# Nanobody side chains at the surface of a DUF551 protein

The target is a DUF551 domain-containing protein from Stenotrophomonas, and the sequence may represent just one domain of it. Its binding site combines helix, strand and loop residues, with acidic side chains lying among aromatic and aliphatic ones.

Target sequence: MSKESIEQRARELLAECARKIGQPEYAYHVGCGGDLDLEDQALIETLMVALTPQWQPIESAPKGQEVLVWRTDQGVFIAMIATPDMVMSESDIEECCLPEDFEEWYCEAWGWLEDDLRPTRWMPKPAEPEAV

Starting nanobody: QVQLQESGGGLVQAGGSLRLSCAASGTTSGIHPRGWYRQAPGKERELVAGINIDGETIYADSVKSRFTISRDNAKNTVYLQMNSLKPEDTAVYYCAARPKHIPGLTYWGQGTQVTVSS

A model of the two together, with the target as the first chain:
Amino acid sequence: MSKESIEQRARELLAECARKIGQPEYAYHVGCGGDLDLEDQALIETLMVALTPQWQPIESAPKGQEVLVWRTDQGVFIAMIATPDMVMSESDIEECCLPEDFEEWYCEAWGWLEDDLRPTRWMPKPAEPEAV
Amino acid sequence: QVQLQESGGGLVQAGGSLRLSCAASGTTSGIHPRGWYRQAPGKERELVAGINIDGETIYADSVKSRFTISRDNAKNTVYLQMNSLKPEDTAVYYCAARPKHIPGLTYWGQGTQVTVSS
């Protein structure tokens, strides 16, 4: 997503706010790309950060919890860094002779994500909707 | 023990099509053919296409839109339909199967040669 596309979305949000507080001329100015003062420019930049996807390098991912991950050939999916006791039977663990500290990315659809299947980016899962 | 048998390779002119098949025998529950890899002379083996337990597919960028992986669960067989073949697709193609819950274990077929002439 381009910086210009994100900026236009931020301007549309500010314009909607301006309409809600009864400032339609200002809303038109912002929405059409008009010049902004320092306060409004800082607000637009803050909104642009909030609108930018927050994908992180895979090396920073937390262990033992499901997160959103990304790999260019698969897109976005859910996975976690797992240990064998989370997903394997005791008999399979004994037969595999894995290192005691073995851990790797795992997802239900692919199983263990080794080698060419490893994700390269992650982000937290969104919070679940609140019940009414 | 799982044994994988590839078929369908051969010589084809550029722009042509081939369909590879990989049938698994001796399979116990949970071990199925799930992907195709290829290795050209002097190069490392690379993933071409994969299909997961839910039927979702992945493709290498070099074959996207030209190749289609599919699976017939009743026959324990995976297919690779290769269209619009190019000389750079020339390689030995290998079928692979991985158990879902066992890390580090991959079963390979013997490979089938695909040669694309210009």

Numbering is sequential along each chain and follows no antibody scheme. All structures and binding effects described here are computed, and none has been measured. Each mutant is made from and compared with the parent sequence, meaning the best design so far.

## CDR3 and its neighbors

Problem: How does the nanobody fare with E56Y in CDR2 and with K100E and I102R in CDR3?

Solution: The calculation strongly disfavors this mutant. In the parent sequence, binder Glu56 hydrogen-bonds to target Gln74, Lys100 forms a salt bridge with target Glu108, and Ile102 rests against target Cys96. The mutant has no reliable pose. Charge reversal opposite Glu108 may hurt, but the changes cannot be separated.

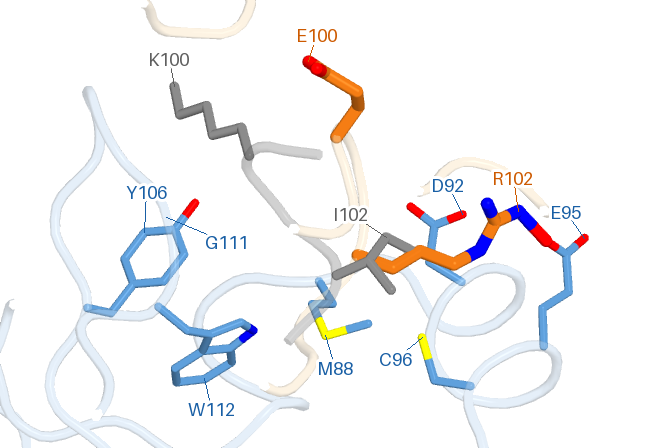
I102R and K100E are shown with target Asp92, Cys96 and Trp112, with old side chains gray, new ones orange and target residues blue. Throughout, dashed lines are the polar contacts of just the one model drawn; the text goes by what most predictions agree on, which may be fewer bonds.

Problem: What does P103K in CDR3 do on its own?

Solution: It is expected to reduce affinity greatly. Binder Pro103 nestles among target Met88, Leu98, Phe102 and Trp112, and with lysine the complex cannot be modelled confidently. A flexible, charged side chain probably suits this hydrophobic cluster poorly.

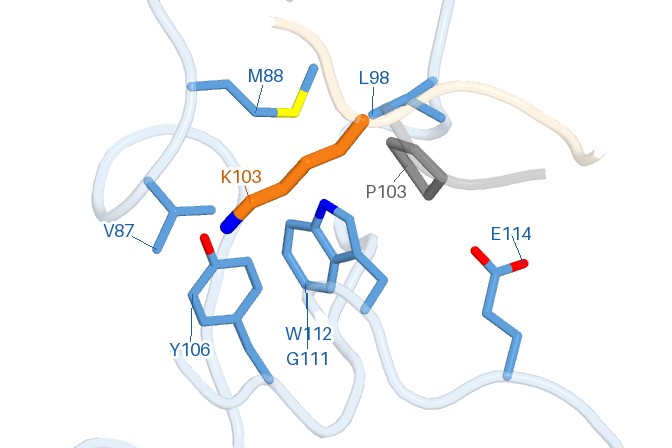
P103K is laid onto the earlier design's pose, near target Met88, Leu98 and Trp112.

Problem: What follows from combining D54T in CDR2 with H101K and G104S in CDR3?

Solution: The predicted effect is negative. Binder Asp54 only grazes target Ala109, as His101 does target Met88 and Trp112, while the Gly104 backbone hydrogen-bonds to target Glu114. The mutant's placement is uncertain, and these contacts do not identify a cause.

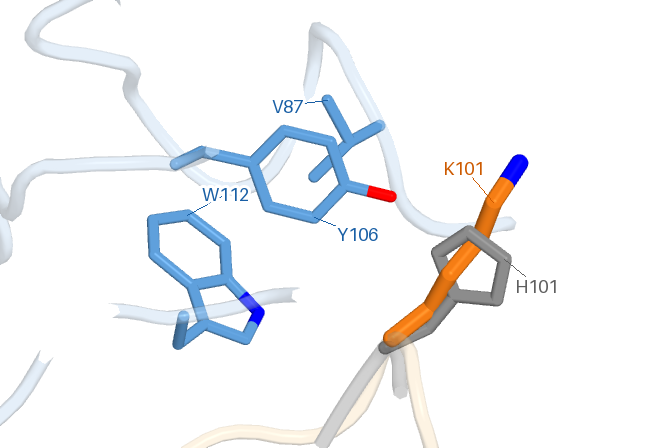
H101K appears with target Val87, Tyr106 and Trp112.

Problem: How do I51V in CDR2 and R98G in CDR3 affect the design?

Solution: The pair is computed to be highly unfavorable. Binder Ile51 lightly touches target Trp110, and Arg98 lies at the edge of target Glu114, Asp115, Asp116 and Leu117. No dependable pose emerges. Glycine might loosen CDR3 or remove useful positive charge beside this acidic stretch, though the role of I51V is unresolved.

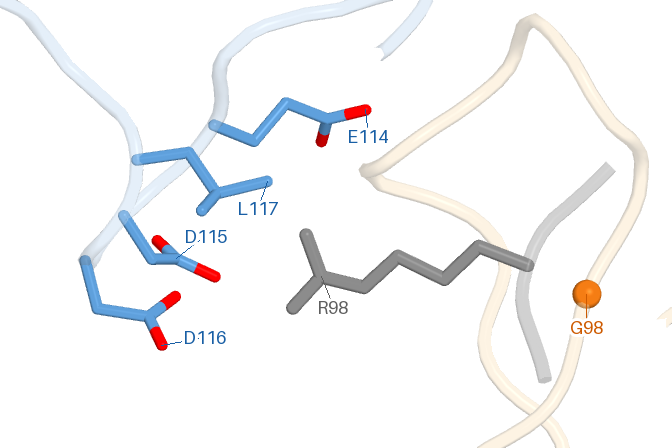
R98G is laid onto the earlier design's pose beside target Glu114, Asp115, Asp116 and Leu117.

Problem: What happens with N52M in CDR2 plus R98I and I102F in CDR3?

Solution: A large loss of affinity is predicted. Binder Asn52 originally lies against target Ala109 and Trp110, Arg98 near the acidic stretch, and Ile102 against target Cys96. The new contacts cannot be read with confidence. Losing arginine's charge is again a possibility, as is crowding by the larger residues at 52 and 102.

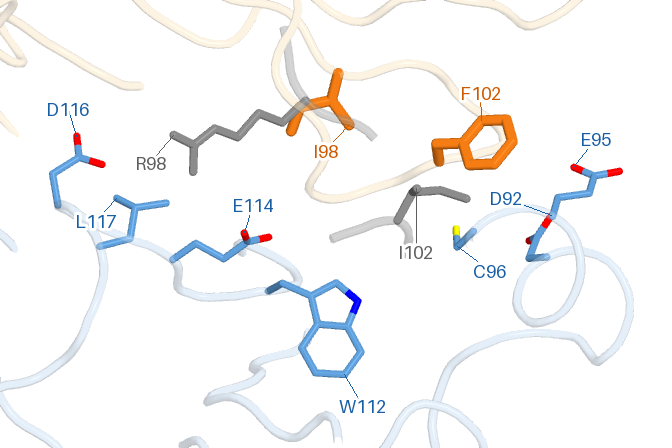
I102F and R98I are laid onto the earlier design's pose, with target Cys96, Glu114 and Asp116.

## The surface around target Trp110

Problem: What is the effect of P33R in CDR1 together with G50Y in CDR2?

Solution: The calculation favors this mutant, which becomes the parent sequence. Binder Pro33 has no consistent contact, and Gly50 merely brushes target Trp110. Arg33 now packs against Trp110, hydrogen-bonds to the backbone of target Trp112 and forms a salt bridge with target Asp116. Tyr50 covers Trp110 and target Leu117 and hydrogen-bonds to Asp116.

Nearby, binder His32 gains contact with Trp110. Both His32 and Asn52 gain hydrogen bonds to the target Ala109 backbone, while Ile53 loses its hold on Ala109. The new side chains each offer a packing surface and a polar tip, which plausibly suits this aromatic and acidic patch, but their separate contributions are unknown.

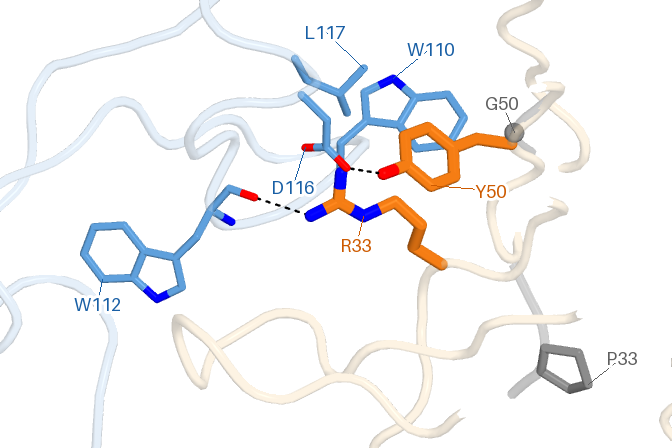
P33R and G50Y are shown with the old binder laid onto the new pose, beside target Trp110, Trp112, Asp116 and Leu117.

## The tip of CDR3

Problem: How does the single change P103N compare with the parent sequence?

Solution: Its predicted effect is strongly negative. Proline's fit among target Met88, Leu98, Phe102 and Trp112 gives way to an uncertain pose. Asparagine is small and uncharged, so its polarity or the loss of proline's backbone restraint may be responsible.

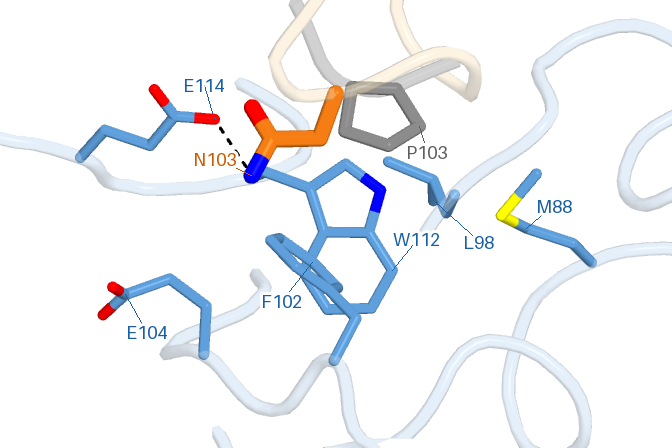
P103N is drawn among target Met88, Leu98, Phe102 and Trp112.

Problem: What does G104R do at the next position?

Solution: This change is expected to enhance affinity and is carried forward. Binder Arg104 keeps glycine's backbone hydrogen bond to target Glu114 and adds packing against target Phe102. Framework Tyr37 also gains packing on target Asp116. The long side chain seems to help by covering nonpolar surface, since no salt bridge appears for it.

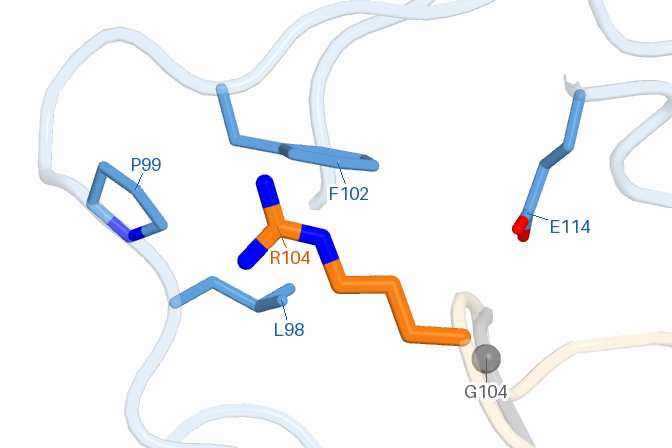
G104R is shown with target Leu98, Pro99, Phe102 and Glu114.

## CDR1 and CDR2

Problem: How does a mutant with H32P in CDR1 and Y59L in CDR2 fare?

Solution: It is computed to be very unfavorable. Binder His32 hydrogen-bonds to the target Ala109 backbone and leans on target Trp110, whereas Pro32 holds no steady contact. Position 59 only skims target Asp73 in either form. Binder Ile58 loses target Leu117, and Arg98 trades a salt bridge with target Glu114 for one with Asp116. Proline cannot donate a hydrogen bond, making it the likelier cause, although it is not tested alone.

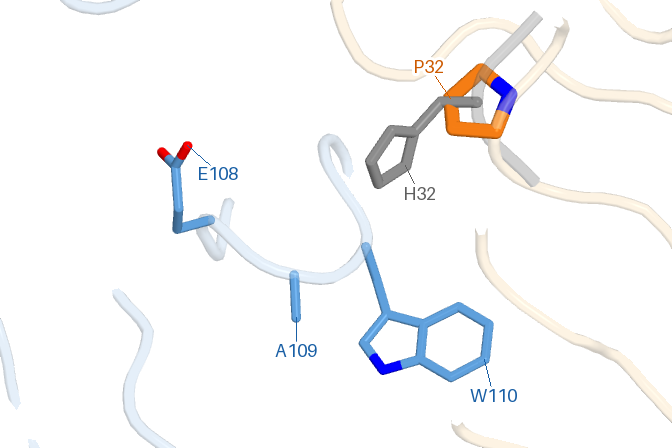
H32P appears beside target Glu108, Ala109 and Trp110.

Problem: What results from H32F in CDR1 with Y50G and I58L in CDR2?

Solution: The mutant is disfavored by the calculation. Binder Phe32 packs against target Ala109 and Trp110 but lacks histidine's hydrogen bond. Gly50 gives up tyrosine's packing on Trp110 and target Leu117, along with its bond to target Asp116. Leu58 retains isoleucine's contacts with target Gln74, Trp110 and Leu117, so the losses at 32 and 50 seem the better explanation.

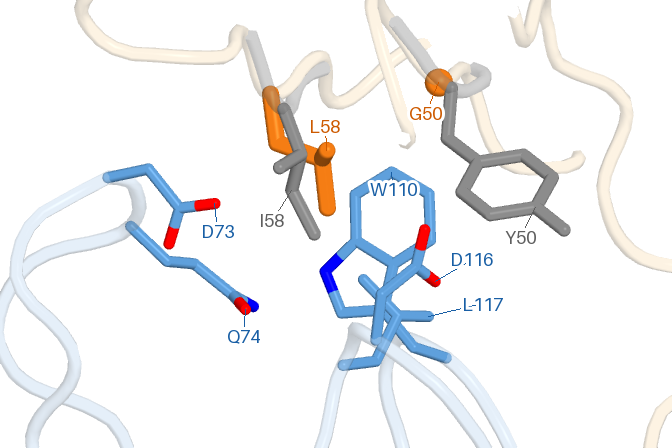
I58L and Y50G are drawn with target Gln74, Trp110, Asp116 and Leu117.

Problem: What do E56I and T57W do together in CDR2?

Solution: The predicted effect is about neutral. Both binder positions remain on the fringe of target Trp110 and now also brush target Gln74. Binder Ile58 gains packing on target Asp73 and Lys100 on target Gly111, while Arg33 loses a hydrogen bond to the Trp110 backbone. The added hydrophobic bulk apparently finds little to cover, and the parent sequence stays.

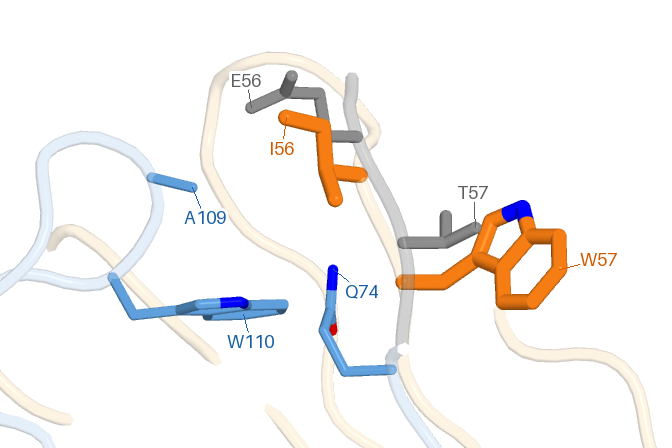
E56I and T57W are shown near target Gln74, Ala109 and Trp110.

## Across the binding loops

Problem: How does T57Y in CDR2 combine with P103I in CDR3?

Solution: Affinity is expected to fall sharply. Binder Thr57 scarcely reaches target Trp110, while Pro103 occupies the hydrophobic cluster. The mutant yields no trustworthy pose. Given the earlier single changes at 103, P103I is the stronger suspect, suggesting that hydrophobicity alone cannot replace proline.

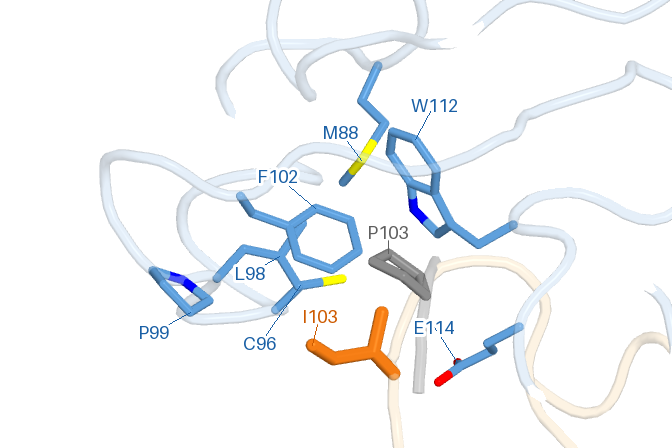
P103I appears among target Met88, Leu98, Phe102 and Trp112.

Problem: What comes of E56V in CDR2 with H101Y in CDR3?

Solution: Predicted affinity is essentially unchanged, and neither change is kept. Binder Val56 packs against target Trp110, which glutamate hardly reaches. Tyr101 keeps the backbone bond to target Trp112 and packs on target Tyr106, but loses histidine's hydrogen bonds to Tyr106 and the target Val87 backbone. Binder Arg33 also loses its bond to the Trp110 backbone. Gains and losses may cancel.

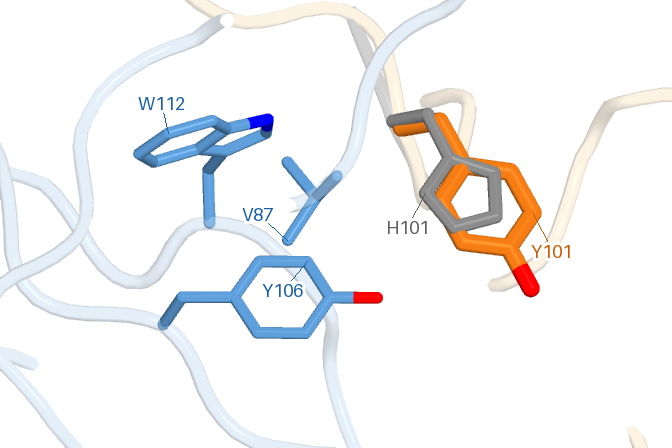
H101Y is drawn with target Val87, Tyr106 and Trp112.

Problem: What is the effect of Y59K in CDR2 and P103V in CDR3?

Solution: The calculation heavily disfavors the pair. Binder position 59 stays marginal beside target Asp73. Val103 still meets target Leu98, Phe102 and Trp112, but exchanges Met88 for Glu114. Binder His101 loses its bond to the target Val87 backbone, and Lys100 its packing on target Glu108. This suggests that proline helps shape the surrounding loop, though Y59K may contribute.

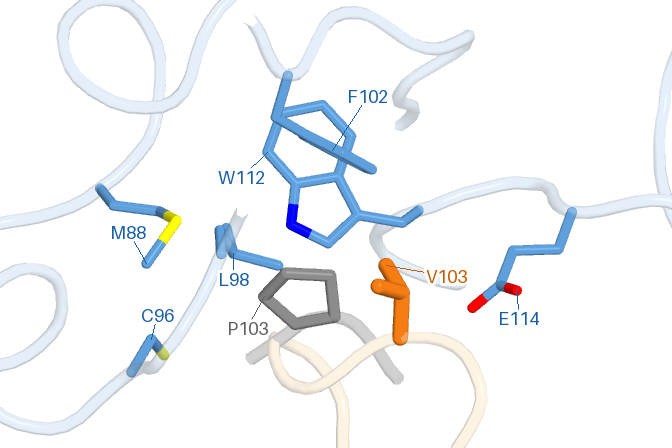
P103V is shown with target Met88, Leu98, Phe102, Trp112 and Glu114.

Problem: How does the design respond to H32N in CDR1, E56I in CDR2 and H101K in CDR3?

Solution: The predicted effect is positive, and all three changes are kept. Binder Asn32 preserves the hydrogen bond to the target Ala109 backbone but no longer packs on target Trp110, which Ile56 now does. Lys101 keeps the backbone bond to target Trp112 and packs against target Val87, giving up histidine's bonds to Val87 and Tyr106. Binder Tyr50 and Ile58 gain packing on target Asp116 and Asp73, respectively. No single change earns the credit: E56I appears earlier in a neutral mutant and H101K in a disfavored one, so context probably matters.

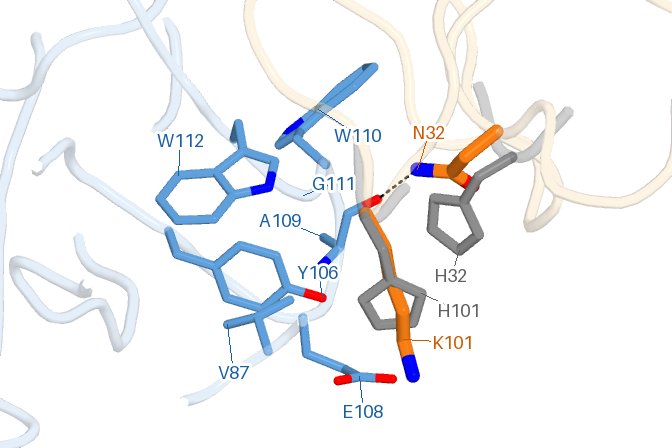
H101K and H32N appear with target Val87, Tyr106, Ala109, Trp110 and Trp112.

## What the target wants

The best design carries H32N, P33R, G50Y, E56I, H101K and G104R. The calculation favors it greatly over the start, and its modelled interface is moderately confident.

Final nanobody: QVQLQESGGGLVQAGGSLRLSCAASGTTSGINRRGWYRQAPGKERELVAYINIDGITIYADSVKSRFTISRDNAKNTVYLQMNSLKPEDTAVYYCAARPKKIPRLTYWGQGTQVTVSS

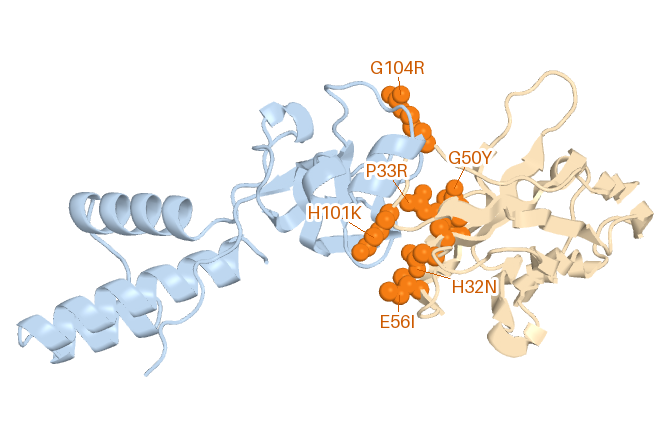
The whole final complex shows the target in pale blue, the binder in pale orange and side chains differing from the start as orange spheres.

The predictions favor proline at binder position 103, seated among target Met88, Leu98, Phe102 and Trp112, with Arg104 beside it covering target Pro99 and Phe102. Around target Trp110, they favor Arg33 and Tyr50, which combine packing with hydrogen bonding, and a hydrogen-bonding side chain at 32 facing the Ala109 backbone. Aliphatic residues at binder positions 56 and 58 add packing, though the benefit at 56 is uncertain.

The best model also retains positive charge opposite the target's acids, pairing binder Arg98 with Glu114 and Asp116, and Lys100 with Glu108. Above all, the predictions argue against replacing Pro103. More tentatively, since the evidence comes from combined changes, they argue against removing the charges at 98 and 100, enlarging Ile102, reducing Tyr50 to glycine, or placing a side chain that cannot hydrogen-bond at 32.